# Mutating a nanobody against a fish kinase fragment

The last residue of the target chain is a leucine, and the starting nanobody gathers side chains from different loops around it. The target comes from a non-specific serine/threonine protein kinase of Eupercaria and may represent just one domain. Every structure and binding effect described here is a computational prediction, not a measurement.

Target: MAVFKPENVEDFYEIGEVLGSGHFAQVRKVRERATGTYWAGKFLKIRKNTCSRLGLDRSRLEEEVDILHAIQHPNIITLKDVFESRAEVVLVLEL

Starting nanobody: QVQLQESGGGLVQPGGSLRLSCAASGSISGTITMGWYRQTPGNQRELVATIPSDGDTNYADSLKGRFTISRENAENTVYLQMNSLKPEDTAIYYCKYIILSSSLNIFAYWGQGTQVTVSS

Backbone model:
Amino acid sequence: MAVFKPENVEDFYEIGEVLGSGHFAQVRKVRERATGTYWAGKFLKIRKNTCSRLGLDRSRLEEEVDILHAIQHPNIITLKDVFESRAEVVLVLEL
Amino acid sequence: QVQLQESGGGLVQPGGSLRLSCAASGSISGTITMGWYRQTPGNQRELVATIPSDGDTNYADSLKGRFTISRENAENTVYLQMNSLKPEDTAIYYCKYIILSSSLNIFAYWGQGTQVTVSS
């Protein structure tokens, strides 16, 4: 099971330019402060309750994260980190 | 499906130059990073260079100054100019594209590889 970290992503990554945008998601270039390495940060809005339509279903996202974390294959991108705040999850992915 | 095709490899003498290119077959959009990697028998693929869509290139430290990566976004093509080639540069060179789809999924694609041999 992948661990959703409660820390602030900005403490570990410098948030850079937007690479793509959607209704409940934004992908940005991020730089890991410890190494200077660039990654993709996928910022996802997560709905707070099942009645809301203002975000993604957290349980479906958790399933996707678990699949990415378990699989190591050349054509499957690397999942580096997962961060969670009140209504947002950030996936740090291979760039 | 996206398929990547490298070209420009071959046999070259020490001190010579080669220019590799890699183009995507099929229609792709949203390429955010293009890159080159190389591999010798019995070893893992190693980074040579990457070029993100903003053009902020990254090179393996040992290769900086001899190799230059560039990209042509209109044609989804990446190039690697290799100068002052040495026998230790002999390897299979692979291109890699990172694609951001319109649904914001990120995919990695690898080429088939092109052989570069530096020998007298």

Numbering is sequential along each chain, with no antibody scheme applied.

That terminal leucine, Leu95, meets the binder's Ile32 and Thr33 from CDR1 and Ile98 from CDR3. Further along CDR3, Leu100 and Leu104 cover the target's strands around Leu19 and Val27, while Ile106 rests on its Ile77 and Leu93. Salt bridges join binder Asp54 to target Lys29, and binder Lys96 to target Glu94.

In each round a script mutates the parent, meaning the best binder so far.

## Round 1: Ile32→Tyr, Thr33→Met, Ile106→Phe

Taken as a whole, the variant with Ile32→Tyr, Thr33→Met and Ile106→Phe is predicted to bind far less tightly than the parent. No reliable bound arrangement emerges. All three mutations enlarge side chains already touching the target, at Leu95 or at Ile77 and Leu93, so crowding is plausible, though none can be blamed individually. The parent stays.

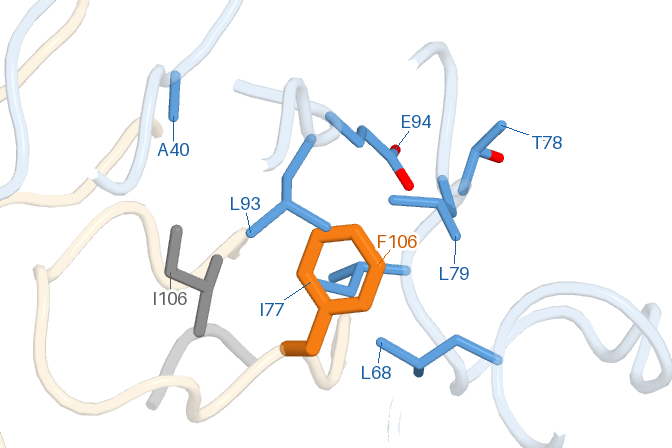
Ile106→Phe, overlaid on the parent's pose near target Ile77 and Leu93, with the old side chain gray, the new one orange and target residues blue. Each close-up shows one of several predicted models, with close polar atoms joined by dashes; the description keeps to bonds found in a majority of the models.

## Round 2: Ile32→Leu

Applied to the parent, Ile32→Leu is predicted to favor binding. Isoleucine at this CDR1 position touches the target's Leu95, and leucine keeps that contact while also reaching Leu19. The two are isomers, so the gain probably comes from shape, with the branch point moved one carbon outward. Leu32 is carried forward.

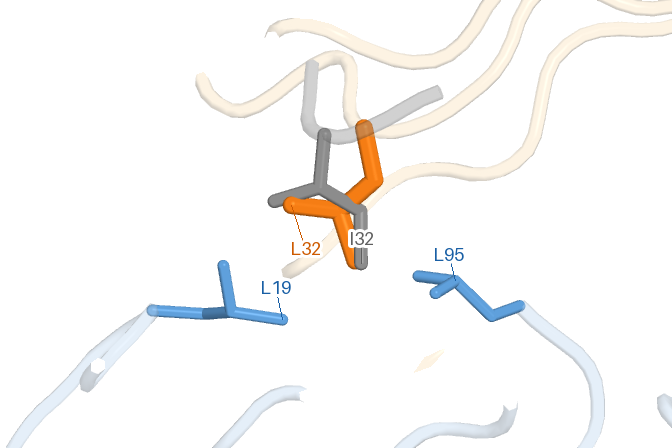
Ile32→Leu beside target Leu19 and Leu95.

## Round 3: Asp54→Asn, Leu104→Ile, Ile106→Phe

All told, the variant with Asp54→Asn, Leu104→Ile and Ile106→Phe is expected to bind much more weakly, and its placement is uncertain. Asparagine lacks the charge for CDR2's salt bridge to target Lys29. Isoleucine reshapes the side chain lying over the target's Gly20, Ser21, Ala25 and Val27, and Phe106 again adds bulk. Any of these could matter, and none is kept.

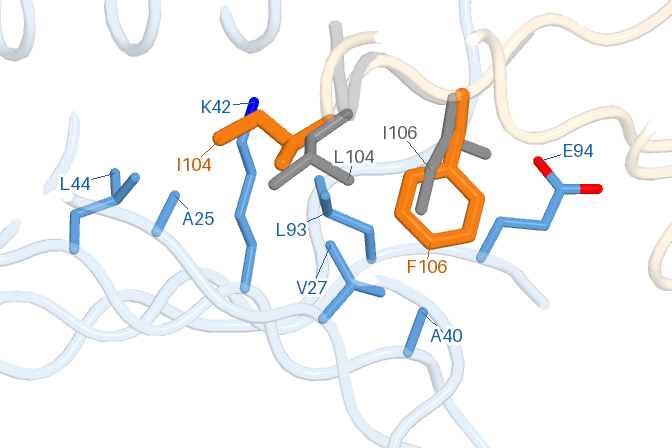
Leu104→Ile and Ile106→Phe, overlaid on the parent's pose near target Ala25, Val27, Lys42 and Leu93.

## Round 4: Leu32→Arg

Leu32→Arg sharply weakens predicted binding, leaving no dependable model of the complex. Leu32 sits against the target's Leu19 and Leu95, which offer nothing to pair with a positive charge. Arginine's length and its need for hydration are both likely liabilities here. The parent keeps leucine.

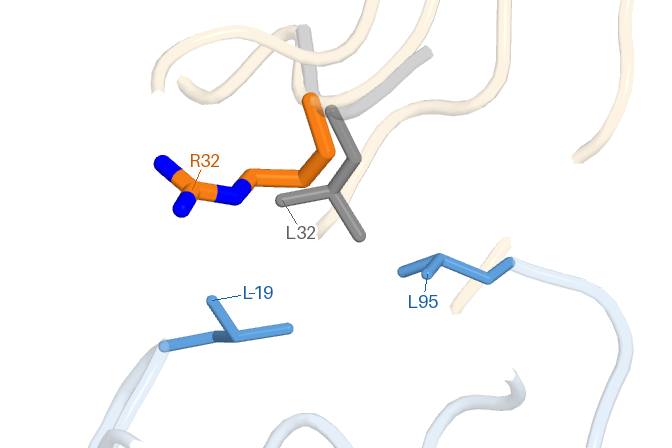
Leu32→Arg with target Leu19 and Leu95.

## Round 5: Leu32→Phe, Leu104→Asp, Tyr109→Thr

The binder with Leu32→Phe, Leu104→Asp and Tyr109→Thr is predicted to underperform the parent badly, and it cannot be placed with confidence. Tyr109 only grazes the target's Asn75, so the other mutations are likelier causes. One puts a ring between target leucines, and the other puts a charge on the nonpolar patch at Ala25 and Val27. The variant is dropped.

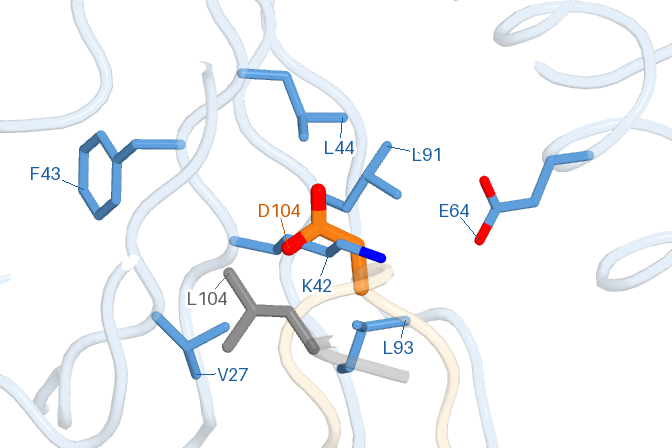
Leu104→Asp, overlaid on the parent's pose near target Val27, Lys42 and Leu93.

## Round 6: Leu100→Arg

Taken alone, the Leu100→Arg variant is modelled to bind far less tightly than the parent. Leu100 in CDR3 covers the target's Leu19 and Val27, and with arginine no convincing pose remains. As in round 4, the likely problem is a long, charged group on a greasy surface. Leu100 stays.

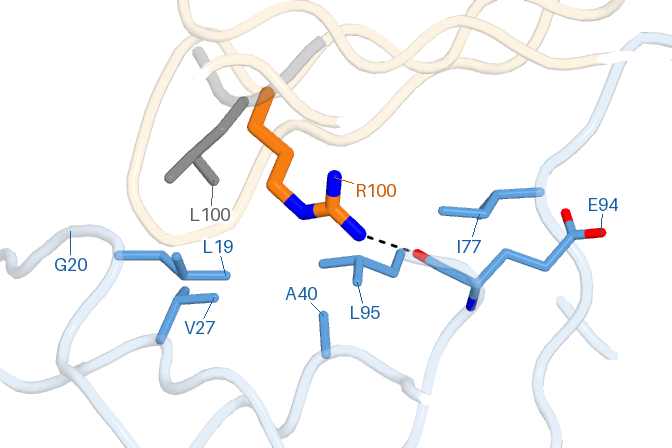
Leu100→Arg among target Leu19, Val27 and Leu95.

## Round 7: Pro52→Tyr

Applied to the parent, Pro52→Tyr favors binding in the prediction. Proline at this CDR2 position has no lasting contact, whereas tyrosine lies against the target's Lys29, Tyr38 and Leu95. The binder's Asp56 also gains a salt bridge to Lys29. A ring suits this mix of aromatic and aliphatic neighbors, and it seems to fill unused space. Tyr52 joins the parent.

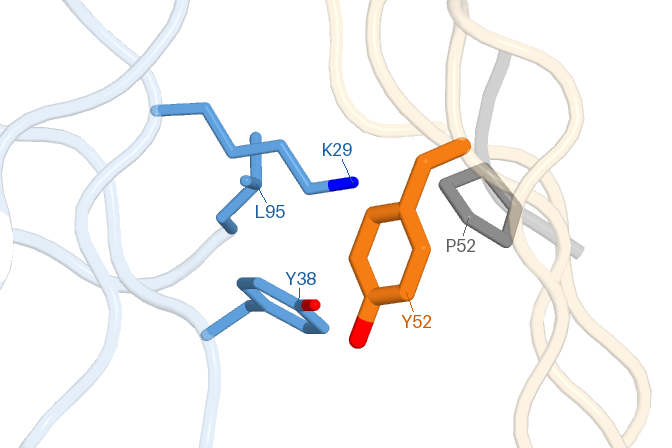
Pro52→Tyr with target Lys29, Tyr38 and Leu95.

## Round 8: Gly30→Arg, Phe107→Val

All told, the variant with Gly30→Arg and Phe107→Val is expected to bind no differently. Arg30 in CDR1 hydrogen-bonds to the backbone of target Leu19, which glycine does not. In CDR3, Phe107 brushes the target's Asn75 and Ile77, and valine brushes only Ile77. An exposed hydrogen bond competes with water, which may be why no benefit appears. The parent is unchanged.

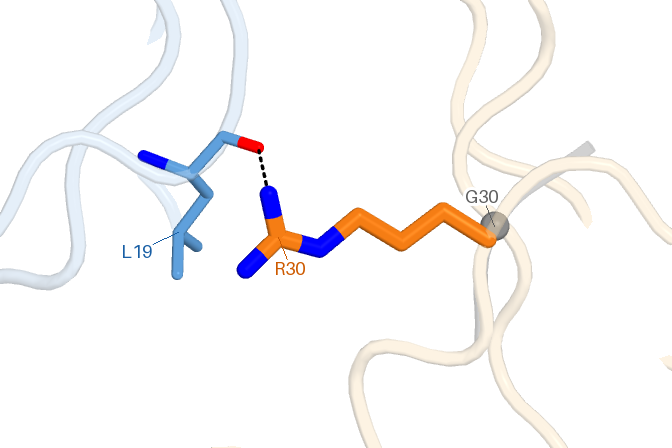
Gly30→Arg near target Leu19.

## Round 9: Asp54→Tyr, Ile106→Phe, Ala108→His

Together, Asp54→Tyr, Ile106→Phe and Ala108→His greatly weaken predicted binding, and no trustworthy pose results. Losing Asp54 removes an unfavorable approach to the target's Glu17, but also a salt bridge to Lys29. Histidine enlarges a residue whose backbone hydrogen-bonds to target Asn75. Phe106 is shared with rounds 1 and 3, which makes it suspect without isolating it. Nothing is kept.

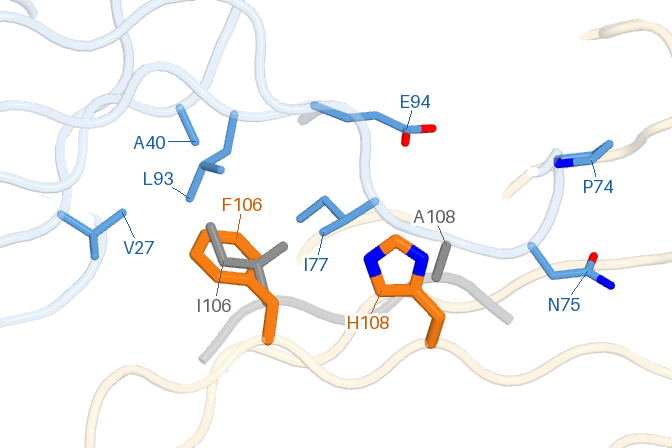
Ile106→Phe and Ala108→His near target Asn75, Ile77 and Leu93.

## Round 10: Asp56→Glu

The binder with Asp56→Glu is predicted to match the parent. The longer acid keeps the salt bridge to target Lys29 and adds a hydrogen bond and packing with Tyr38. Its extra flexibility may offset those contacts. Asp56 stays.

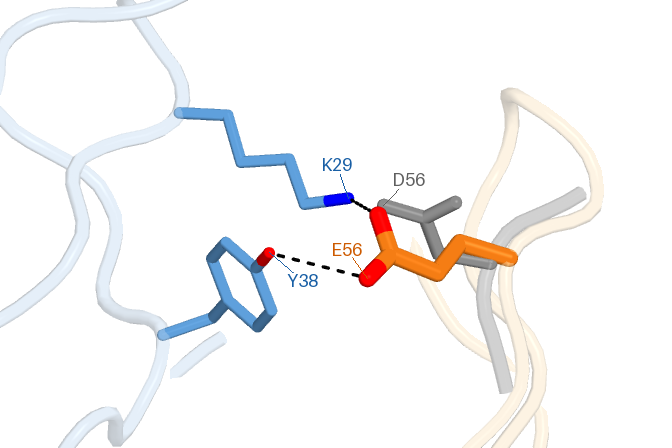
Asp56→Glu with target Lys29 and Tyr38.

## Round 11: Thr31→Ile

Taken alone, the Thr31→Ile variant is expected to bind about as tightly as the parent. Neither residue makes persistent contact from this CDR1 position, so the added hydrophobicity apparently has nothing to act on. Thr31 is retained.

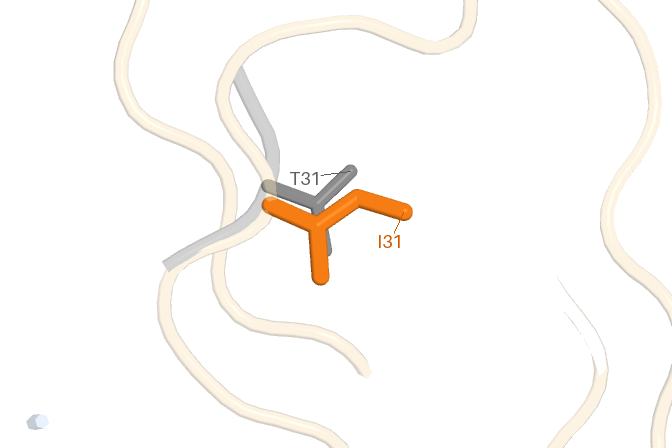
Thr31→Ile, with no target residue close enough to draw.

## Round 12: Leu104→Pro, Ile106→Leu

Applied to the parent, Leu104→Pro with Ile106→Leu is computed to be binding-neutral. Proline loses the target's Gly20 but keeps Ser21, Ala25, Val27 and the backbone hydrogen bond to Lys42. Leu106 holds the same partners as isoleucine. Elsewhere, binder Asp56 hydrogen-bonds to target Tyr38, and binder Ile98 reaches Ile77. Compact nonpolar replacements seem tolerated, but these are not adopted.

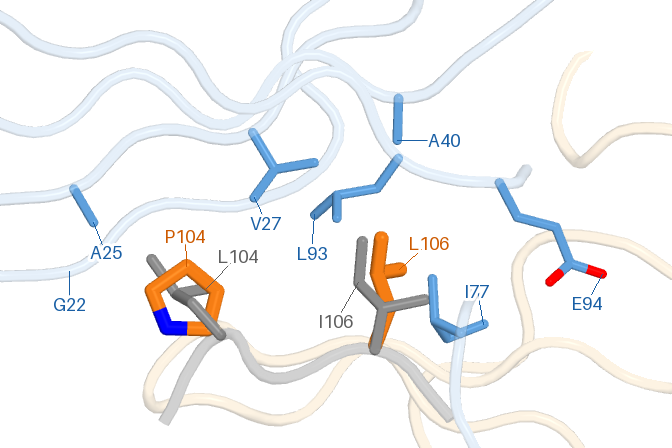
Leu104→Pro and Ile106→Leu near target Ala25, Val27, Ile77 and Leu93.

## Round 13: Phe107→Leu

All told, the Phe107→Leu variant binds no differently in the model. A glancing contact with the target's Asn75 and Ile77 shrinks to Ile77 alone, suggesting that the ring contributes little. The parent stands.

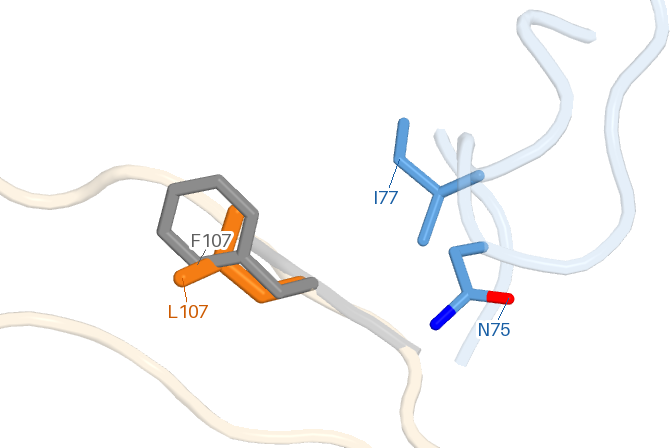
Phe107→Leu near target Asn75 and Ile77.

## Round 14: Leu104→Trp, Ala108→Tyr

Leu104→Trp with Ala108→Tyr severely weakens predicted binding. Trp104 keeps the backbone hydrogen bond to target Lys42 but loses all of leucine's packing from Gly20 to Val27, perhaps because the indole is too large. Tyr108 spreads over the target's Asn75, Ile76 and Ile77, but alanine's backbone hydrogen bonding to Asn75 disappears. Either loss could contribute, and both mutations are discarded.

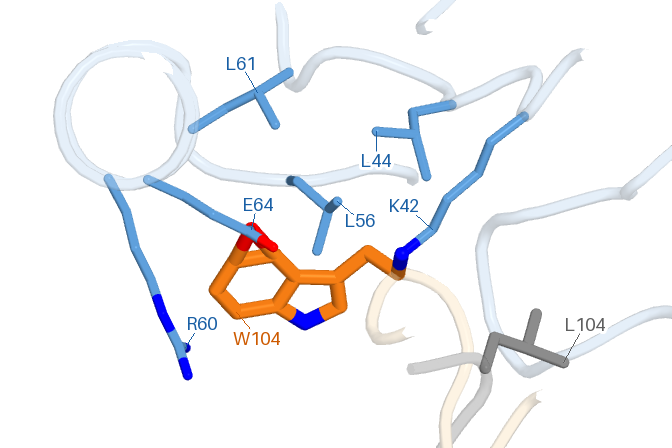
Leu104→Trp, with the parent overlaid on the variant's pose, near target Lys42, Leu44, Leu56 and Leu61.

## Round 15: Gly30→Arg, Asp56→Glu, Phe107→Val

The binder with Gly30→Arg, Asp56→Glu and Phe107→Val is expected to match the parent. The contacts of rounds 8 and 10 return, and Arg30 now also leans on target Leu19, while binder Ala108 loses a backbone hydrogen bond to Asn75. Pooling these neutral changes brings no evident gain, so the parent remains.

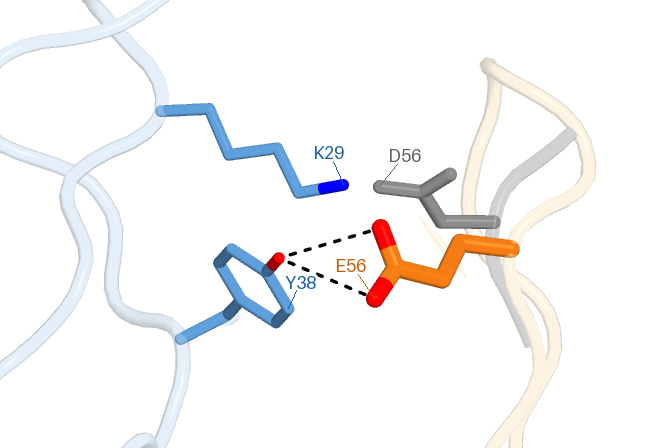
Asp56→Glu beside target Lys29 and Tyr38.

## Round 16: Ser29→Phe, Ile106→Leu, Phe107→His

Taken as a whole, the variant with Ser29→Phe, Ile106→Leu and Phe107→His is predicted to bind more tightly than the parent. The contacts do not explain why. Binder position 29 makes no stable contact before or after, Leu106 keeps target Ile77 but loses Leu93, and His107 only skims Ile77. Binder Asp56 gains a hydrogen bond to Tyr38, and Ala108 loses one to Asn75. All three mutations go forward, with no individual credit.

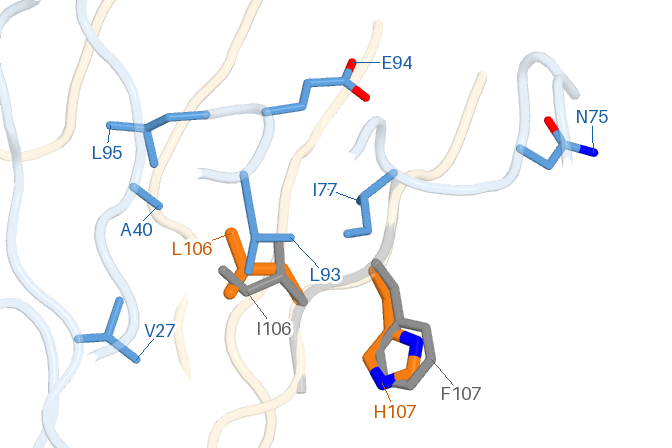
Ile106→Leu and Phe107→His near target Asn75, Ile77 and Leu93.

## Round 17: Tyr52→Phe

Applied to the parent, Tyr52→Phe is predicted to disfavor binding. Phenylalanine keeps the target's Lys29, Tyr38 and Leu95 and adds Trp39, while binder Tyr37 and Asn58 gain hydrogen bonds to the target backbone. However, the salt bridge from binder Lys96 to Glu94 disappears, as do Asp56's hydrogen bond to Tyr38 and Asp54's packing on Lys29. The hydroxyl has no identified partner, so its influence may be indirect. Tyr52 stays.

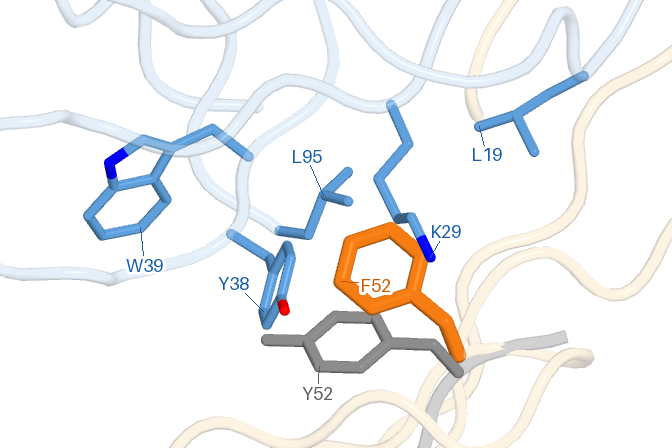
Tyr52→Phe among target Lys29, Tyr38, Trp39 and Leu95.

## Round 18: Leu32→Tyr, Asp56→Glu, Leu106→Met

All told, the variant with Leu32→Tyr, Asp56→Glu and Leu106→Met is predicted to bind more weakly. Tyr32 leaves the target's Leu19 and Leu95, though binder Thr31 and Leu100 pick up Leu19. Met106 extends beyond Ile77 to Ala40, Leu93 and Leu95, while binder Asn105 loses its hydrogen bond to Lys42. Glu56 adds packing on Tyr38 and was neutral on an earlier parent, so suspicion falls on the other two. None is kept.

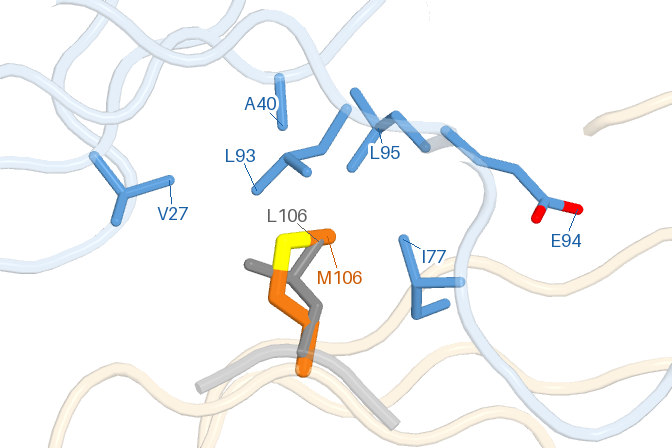
Leu106→Met among target Ala40, Ile77, Leu93 and Leu95.

## Round 19: Leu32→Val, Ala108→Ile

Leu32→Val with Ala108→Ile strengthens predicted binding. Valine gives up steady contact with the target's Leu19 and Leu95, but binder Leu100 takes up Leu19. Ile108 extends alanine's contact with target Asn75 to Ile76 and Ile77. Binder Ser53 also gains a hydrogen bond to Glu17, and Asp56 settles against Tyr38. The broader packing at 108 is a plausible cause, although neither mutation is tested alone. Both are kept.

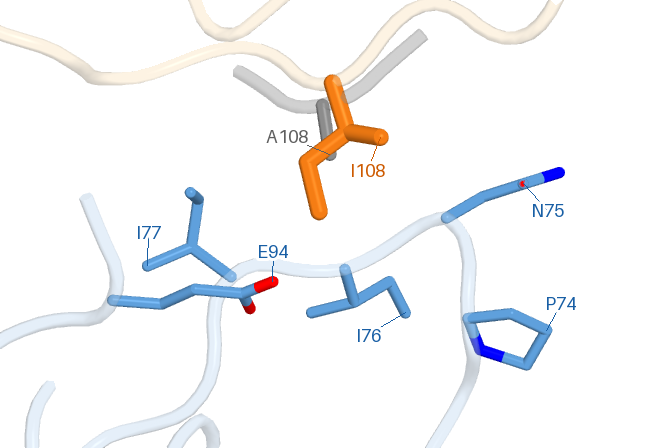
Ala108→Ile along target Asn75, Ile76 and Ile77.

## The resulting nanobody

The round 19 variant is the best overall, with a confidently modelled interface and much stronger predicted binding than the start. It carries Ser29→Phe, Ile32→Val, Pro52→Tyr, Ile106→Leu, Phe107→His and Ala108→Ile.

Final sequence: QVQLQESGGGLVQPGGSLRLSCAASGSIFGTVTMGWYRQTPGNQRELVATIYSDGDTNYADSLKGRFTISRENAENTVYLQMNSLKPEDTAIYYCKYIILSSSLNLHIYWGQGTQVTVSS

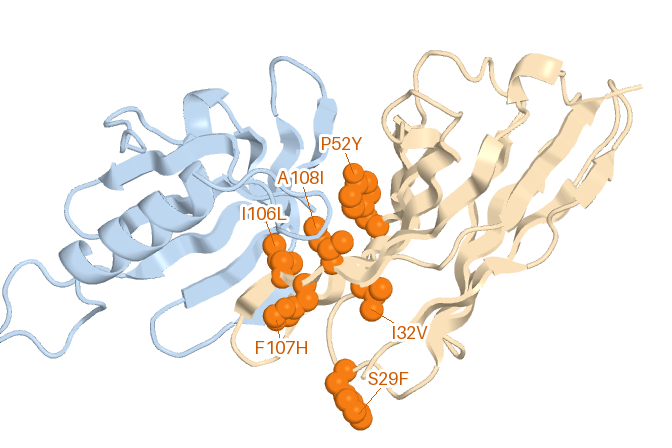
The final complex, with the target pale blue, the binder pale orange and side chains that differ from the start as orange spheres.

## What this target wants from a binder

The predictions favor aliphatic CDR3 side chains of moderate size. Ile98 covers the target's Ile77, Glu94 and Leu95, and Leu100 covers Leu19 and Val27. Leucine or proline at 104 fits Ala25 and Val27, and leucine or isoleucine at 106 fits Ile77 and Leu93. Ile108 lies along Asn75 to Ile77, next to framework Trp110 on Pro74.

In CDR2 they favor tyrosine at 52, over both proline and phenylalanine, with acids at 54 and 56 facing target Lys29. Binder Lys96 pairs with Glu94. In CDR1, Thr33 rests on Leu95, and position 32 does best with a modest aliphatic residue, even though the final valine makes no steady contact. Positions 30, 31 and 107 appear tolerant.

The clearest thing to avoid is arginine at 32 or 100. Aromatics at 32, 104 or 106, aspartate at 104 and loss of the acid at 54 also accompany weaker predicted binding, though only ever in combination with other mutations.